# Side-chain changes in a nanobody modelled against a TusA family sulfurtransferase

The starting design is a 122-residue nanobody set against a TusA family sulfurtransferase from Nitrobacteraceae. Its framework lies along a target helix, while CDR3 reaches the neighbouring strands. All structures and binding effects here are model predictions, not experimental findings.

Target: MPVTKLDLTGLKCPLPALMTRKAMKALSVGDRLEVHCTDPLAVIDIPALIQQSGDQIEASERSGDVIVFFIEKRNAAIANRD

Starting nanobody: QVQLQESGGGLVQPGGSLTLSCAASGYTSNIDYMGWFRQAPGKENEGVAAIKVSNGSTTYADSVKGRFTISRDNAKDTVYLRMNSLKPEDTAIYYCASLRFGKGGRNLNIYWGQGTQVTVSS

Numbering is sequential along each chain, not by antibody convention. Each candidate mutates the nanobody and is compared with the incumbent, the best design so far.

## 1. D32→L

D32, in CDR1, forms a salt bridge with target R62. With leucine, the modelled interaction gets stronger, and this candidate becomes the incumbent. L32 only grazes target E61, but the pose shifts and binder F37 gains target L41 and D45. The benefit may come from this resettling more than from leucine itself.

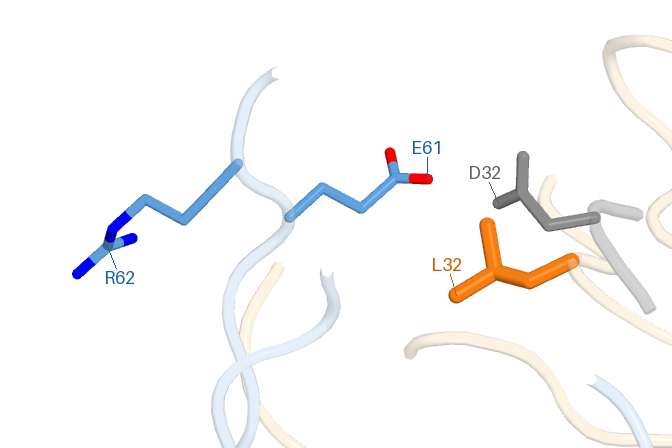
D32→L near target E61 and R62, with the old side chain gray, the new one orange and target residues blue. The close-ups each come from a single predicted structure, whose polar contacts are dashed; a bond that most other predictions lack is treated as absent in the text.

## 2. I51→L + I110→F

I51 in CDR2 brushes target P40, and I110 in CDR3 rests on target P47 and A48. The candidate is predicted to bind better, and both mutations are kept. In a shifted pose, L51 has no steady contact, while F110 adds target I44. The ring plausibly covers more of the nonpolar helix face, though its contribution is not isolated.

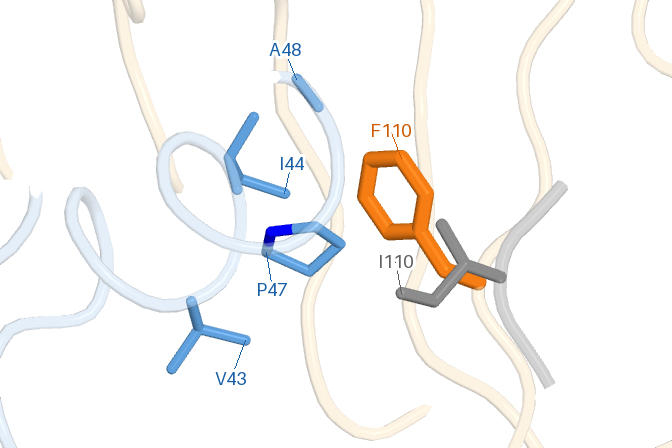
I110→F by target V43, I44, P47 and A48, with the old binder overlaid on the new pose.

## 3. L108→P + F110→L

In CDR3, L108 lies against target A59 and S60, and F110 against target I44, P47 and A48. The pair is predicted to diminish binding. P108 finds target I57, S60 and F69, but L110 falls short of I44. Reduced helix coverage or proline's backbone constraint could be responsible.

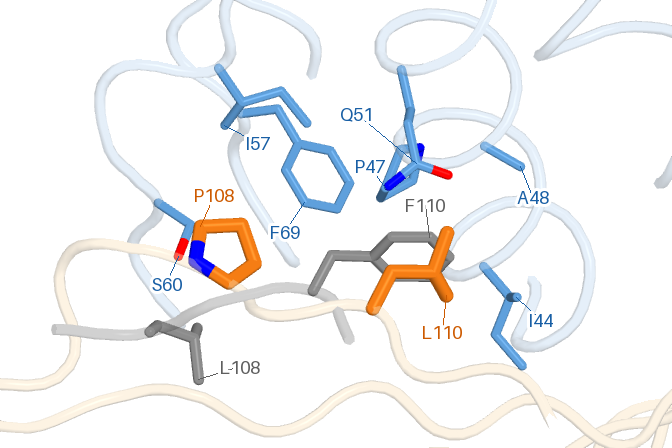
L108→P + F110→L among target I44, P47, A48, Q51, I57, S60 and F69.

## 4. A97→W + L108→Y

A97 in CDR3 touches target I44, while L108 meets target A59 and S60. The modelled interaction gets much weaker, and the nanobody can no longer be placed reliably. Tryptophan may not fit where alanine already reaches the helix, but tyrosine could share the blame.

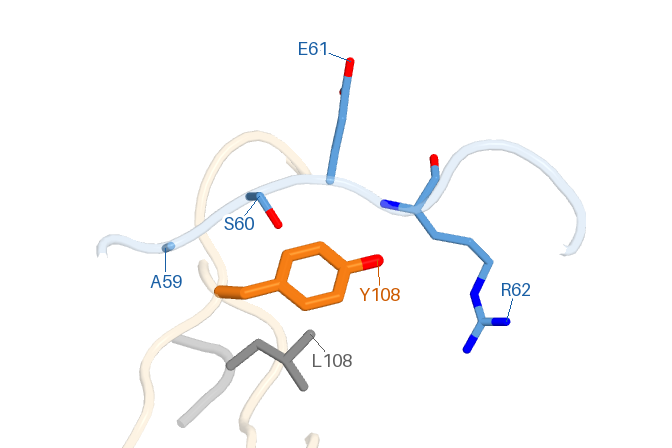
L108→Y beside target A59, S60, E61 and R62.

## 5. Y33→I + G35→S + A97→W

In CDR1, Y33 contacts target P40, V43 and I67, and G35 skims target I44, which A97 also touches. This candidate is predicted to bind far worse, again with no trustworthy pose. The recurrence casts suspicion on W97's bulk, although it never appears alone.

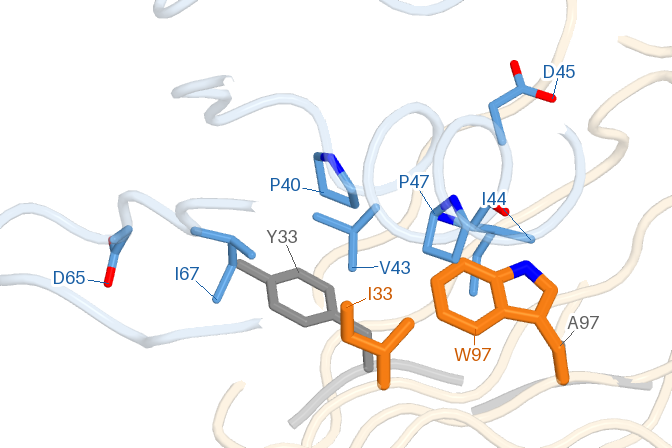
Y33→I + A97→W overlaid on the earlier pose, near target P40, V43, I44, D45, P47, D65 and I67.

## 6. Y33→F

This mutation removes only the hydroxyl from the ring lying against target P40, V43 and I67. The modelled interaction gets weaker. F33 retains P40 and V43 but loses I67, suggesting that tyrosine's polar tip adds reach or helps seat the ring.

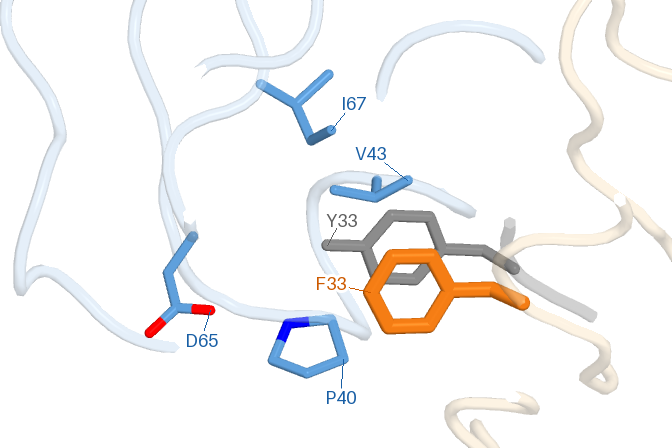
Y33→F with target P40, V43, D65 and I67.

## 7. K52→E

K52 in CDR2 pairs with target D65. Reversing its charge is predicted to diminish binding sharply. E52 forms a salt bridge with target R62 instead, while binder L32 loses target E61 and binder A97 loses target I44. In this setting, the new pairing apparently cannot repay those losses.

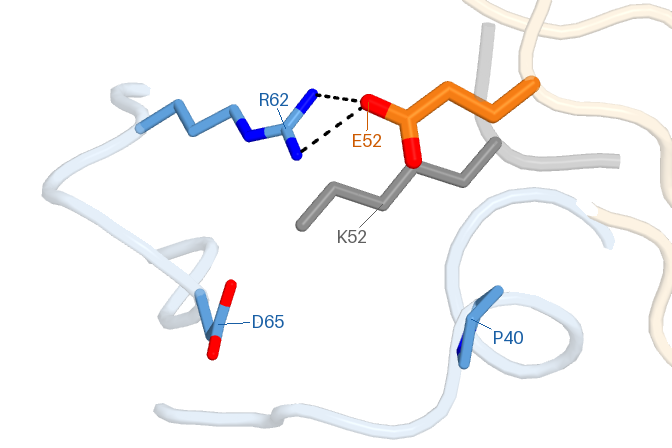
K52→E near target P40, R62 and D65.

## 8. Y33→F + L108→Q

Y33 sits on target P40, V43 and I67, and L108 on target A59 and S60. The candidate is predicted to bind worse. F33 again loses I67, and polar Q108 finds no lasting partner. Since Y33→F is unfavorable alone, glutamine's own cost is unclear.

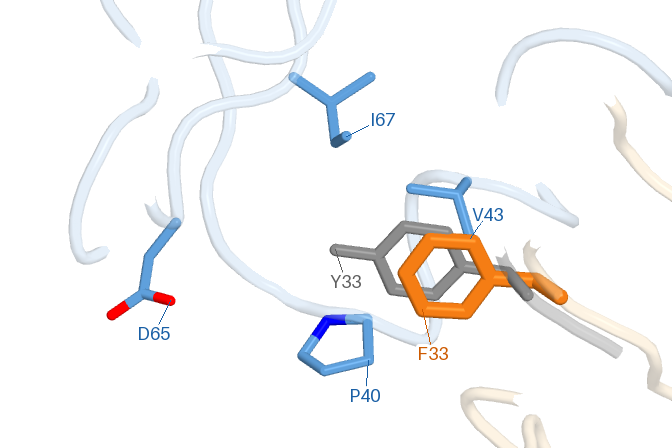
Y33→F beside target P40, V43, D65 and I67.

## 9. T59→I + L108→M + F110→V

T59 in CDR2 covers target P40 and L41, L108 meets target A59 and S60, and F110 spans target I44, P47 and A48. Here the modelled interaction gets much weaker. I59 keeps its partners, M108 spreads over target P47 and I57 to A59, and V110 trades I44 for target Q51. As the pose shifts, binder Y33 loses target P40 and I67, so the new contacts may come at the expense of more useful ones.

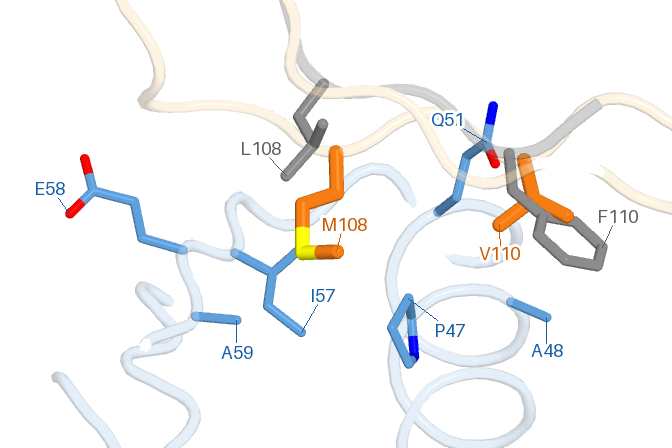
L108→M + F110→V near target P47, A48, Q51 and I57 to A59, with the old binder overlaid on the new pose.

## 10. Y33→L + K52→L

Y33 contacts target P40, V43 and I67, while K52 bridges to target D65. The two leucines are predicted to diminish binding. L33 touches target P40 and I44, and L52 has no stable contact. Losing the ring, the charge pair or both probably explains the decline.

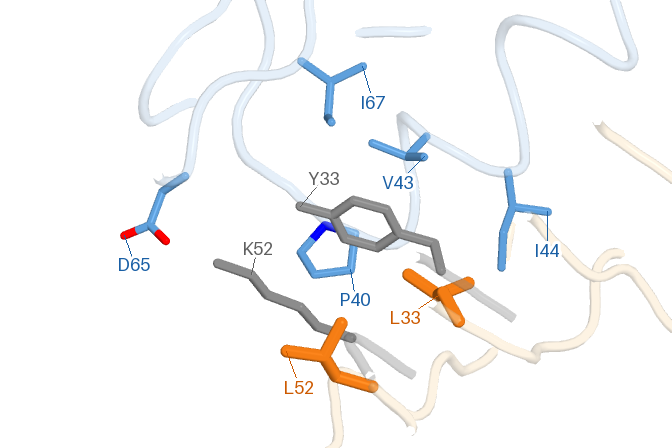
Y33→L + K52→L with target P40, V43, I44, D65 and I67.

## 11. K52→E + L99→H + G104→R

K52 pairs with target D65; in CDR3, L99 touches target V43 and I67, and G104 has no steady partner. Together the mutations are predicted to boost binding greatly, and all are carried forward.

The pose shifts, and E52 bridges to target R62, which also accepts binder Y33 as a hydrogen-bond partner. H99 lies against target V43 and F69, hydrogen bonding to target S60 and the V43 backbone. R104 rests on target Q56 and E58 and pairs backbone to backbone with E58. Because K52→E alone is unfavorable, the gain likely depends on one or both CDR3 changes, which may fasten the loop to the strands.

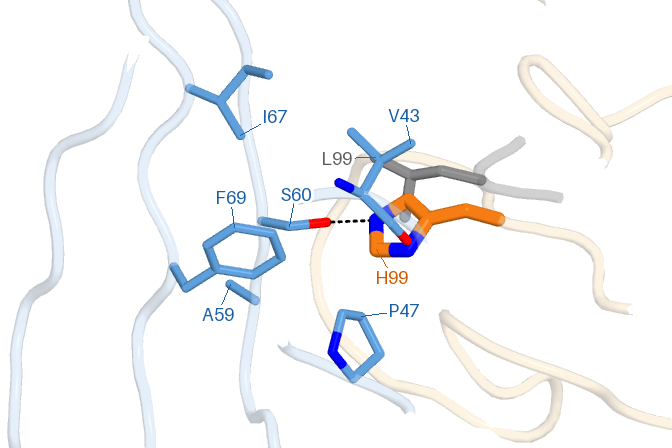
L99→H among target V43, P47, A59, S60, I67 and F69.

## 12. G35→H + F101→T

G35 lies just within reach of target I44, and F101 in CDR3 covers target V43, S60, E61 and R62. The candidate is predicted to bind much worse. H35 meets V43 in an altered pose, while T101 scarcely reaches S60. Threonine probably cannot replace the ring's broad surface, and histidine may crowd the helix.

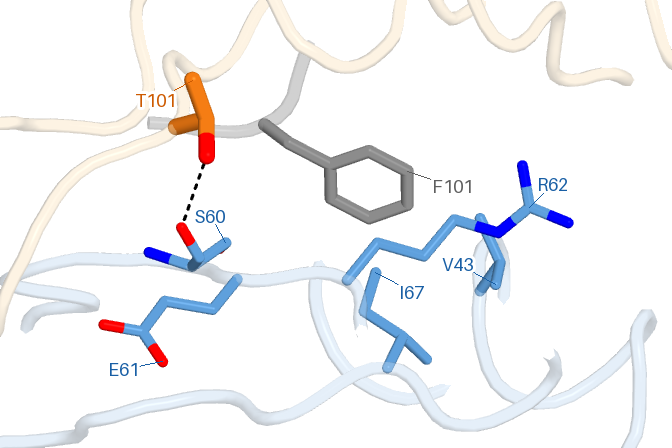
F101→T near target V43, S60, E61, R62 and I67.

## 13. G102→D

G102 in CDR3 makes a backbone-to-backbone hydrogen bond with target S60. With aspartate, the modelled interaction gets far weaker. The bond disappears, the pose moves, and D102 makes no steady contact. Glycine may permit a close approach or backbone shape that aspartate cannot.

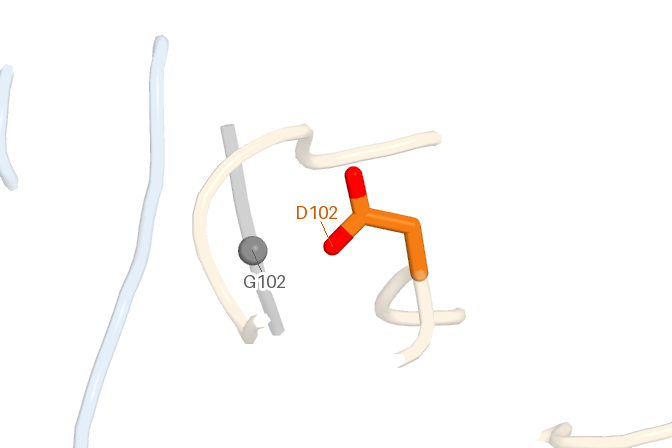
G102→D with the old binder overlaid on the new pose and no target residue close enough to show.

## 14. G35→W + R104→W

G35 grazes target I44, while R104 holds target Q56 and E58. These mutations are predicted to diminish binding severely. W35 touches target V43 and I44, but the pose changes and W104 has no steady partner. Added bulk at the helix and a lost strand attachment are both plausible causes.

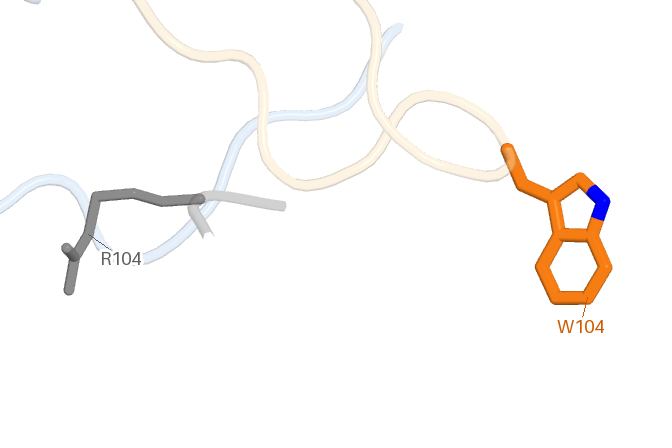
R104→W with the old binder overlaid on the new pose and no target residue near enough to draw.

## 15. E52→L + F110→V

E52 pairs with target R62, and F110 covers target I44, P47 and A48. The modelled interaction gets much weaker. In the shifted pose, L52 is unengaged, V110 retains only P47, and binder Y33 loses its bond to R62. Both polar pairing and nonpolar coverage shrink, and either may matter.

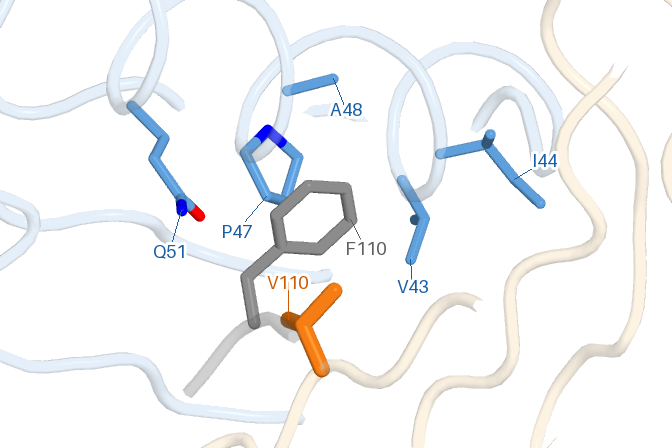
F110→V by target V43, I44, P47, A48 and Q51.

## 16. L32→D + N109→Q

L32 now has no steady contact, and N109 in CDR3 touches target I57. This candidate is predicted to bind better and replaces the incumbent. Neither new side chain engages the target consistently, so their contacts do not explain the gain. Indirect effects are possible: binder L108 picks up target I57, binder A97 regains target I44, and binder N45 hydrogen bonds to target Q52.

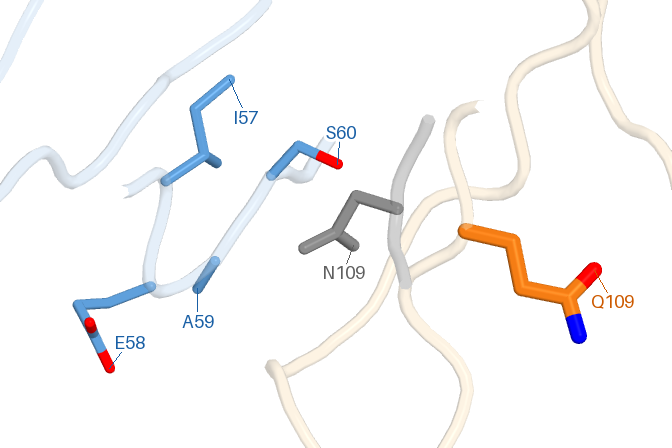
N109→Q near target I57, E58, A59 and S60.

## 17. E52→L + T59→L

E52 bridges to target R62, and T59 rests on target P40 and L41. The pair is predicted to diminish binding. L52 merely brushes R62, and L59 keeps only P40. Leucine cannot complement arginine's charge, which likely contributes, although neither mutation is isolated.

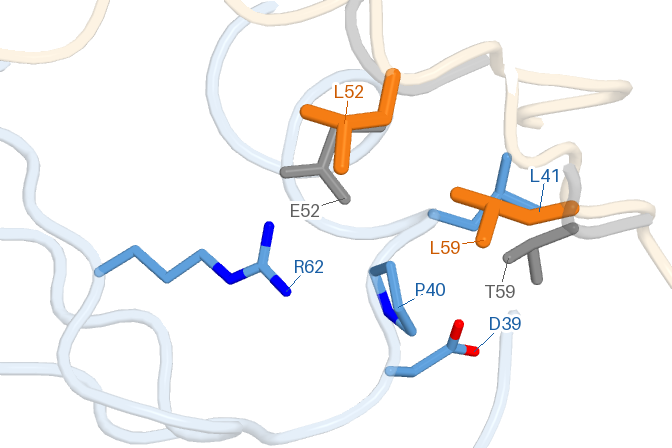
E52→L + T59→L with target D39, P40, L41 and R62.

## 18. H99→V + K103→R

H99 links target V43, S60 and F69, while K103 in CDR3 skims target E58 and A59. The candidate is predicted to bind far worse. V99 only grazes target V43 and I44, R103 has no steady partner, and binder G102 loses its bond to target S60. Valine's inability to supply histidine's hydrogen bonds is a likely factor.

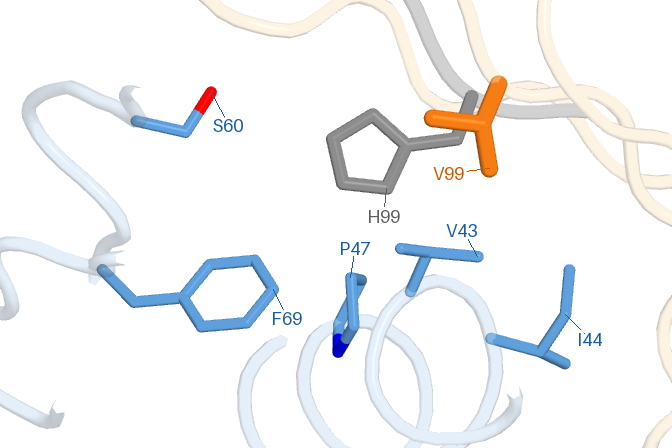
H99→V among target V43, I44, P47, S60 and F69.

## What the predictions favor

The best design overall is candidate 16, predicted to bind far better than the start, with a confidently modelled interface. It carries I51→L + K52→E + L99→H + G104→R + N109→Q + I110→F, with D32 restored.

Final nanobody: QVQLQESGGGLVQPGGSLTLSCAASGYTSNIDYMGWFRQAPGKENEGVAALEVSNGSTTYADSVKGRFTISRDNAKDTVYLRMNSLKPEDTAIYYCASHRFGKRGRNLQFYWGQGTQVTVSS

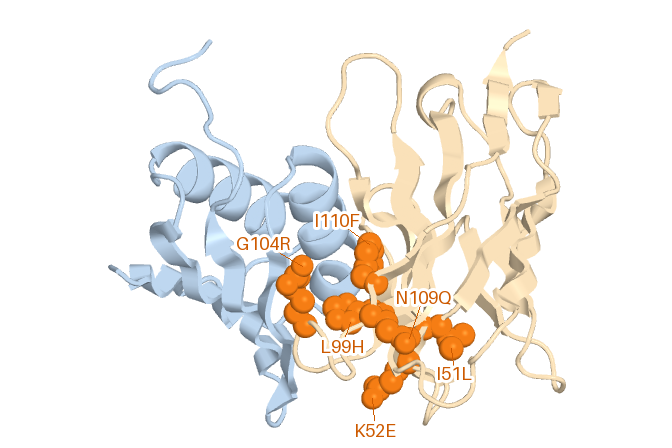
The final complex, with the target pale blue, the binder pale orange and side chains that differ from the start as orange spheres.

On the target helix, the predictions favor aromatic cover: binder Y33 on V43, and binder F37 and F110 on I44 and A48, with F110 also reaching P47. Binder T59 covers target P40 and L41, while small side chains at binder 35 and 97 appear to leave the helix room. Framework residues E44, N45 and W112 add polar links to target R21, Q52 and Q51, respectively, though these go untested by mutation.

Along the strands, the predictions favor a hydrogen-bonding ring at binder 99, a broad aromatic at 101, glycine at 102 against target S60, and arginine at 104 against target Q56 and E58. Glutamate at binder 52 suits target R62, but is favored only alongside the remodelled CDR3. They argue against losing the Y33 hydroxyl or G102, and, less certainly because these changes come in combination, against bulk at binder 35 or 97, leucine at 52, and smaller side chains at 99, 101 or 110.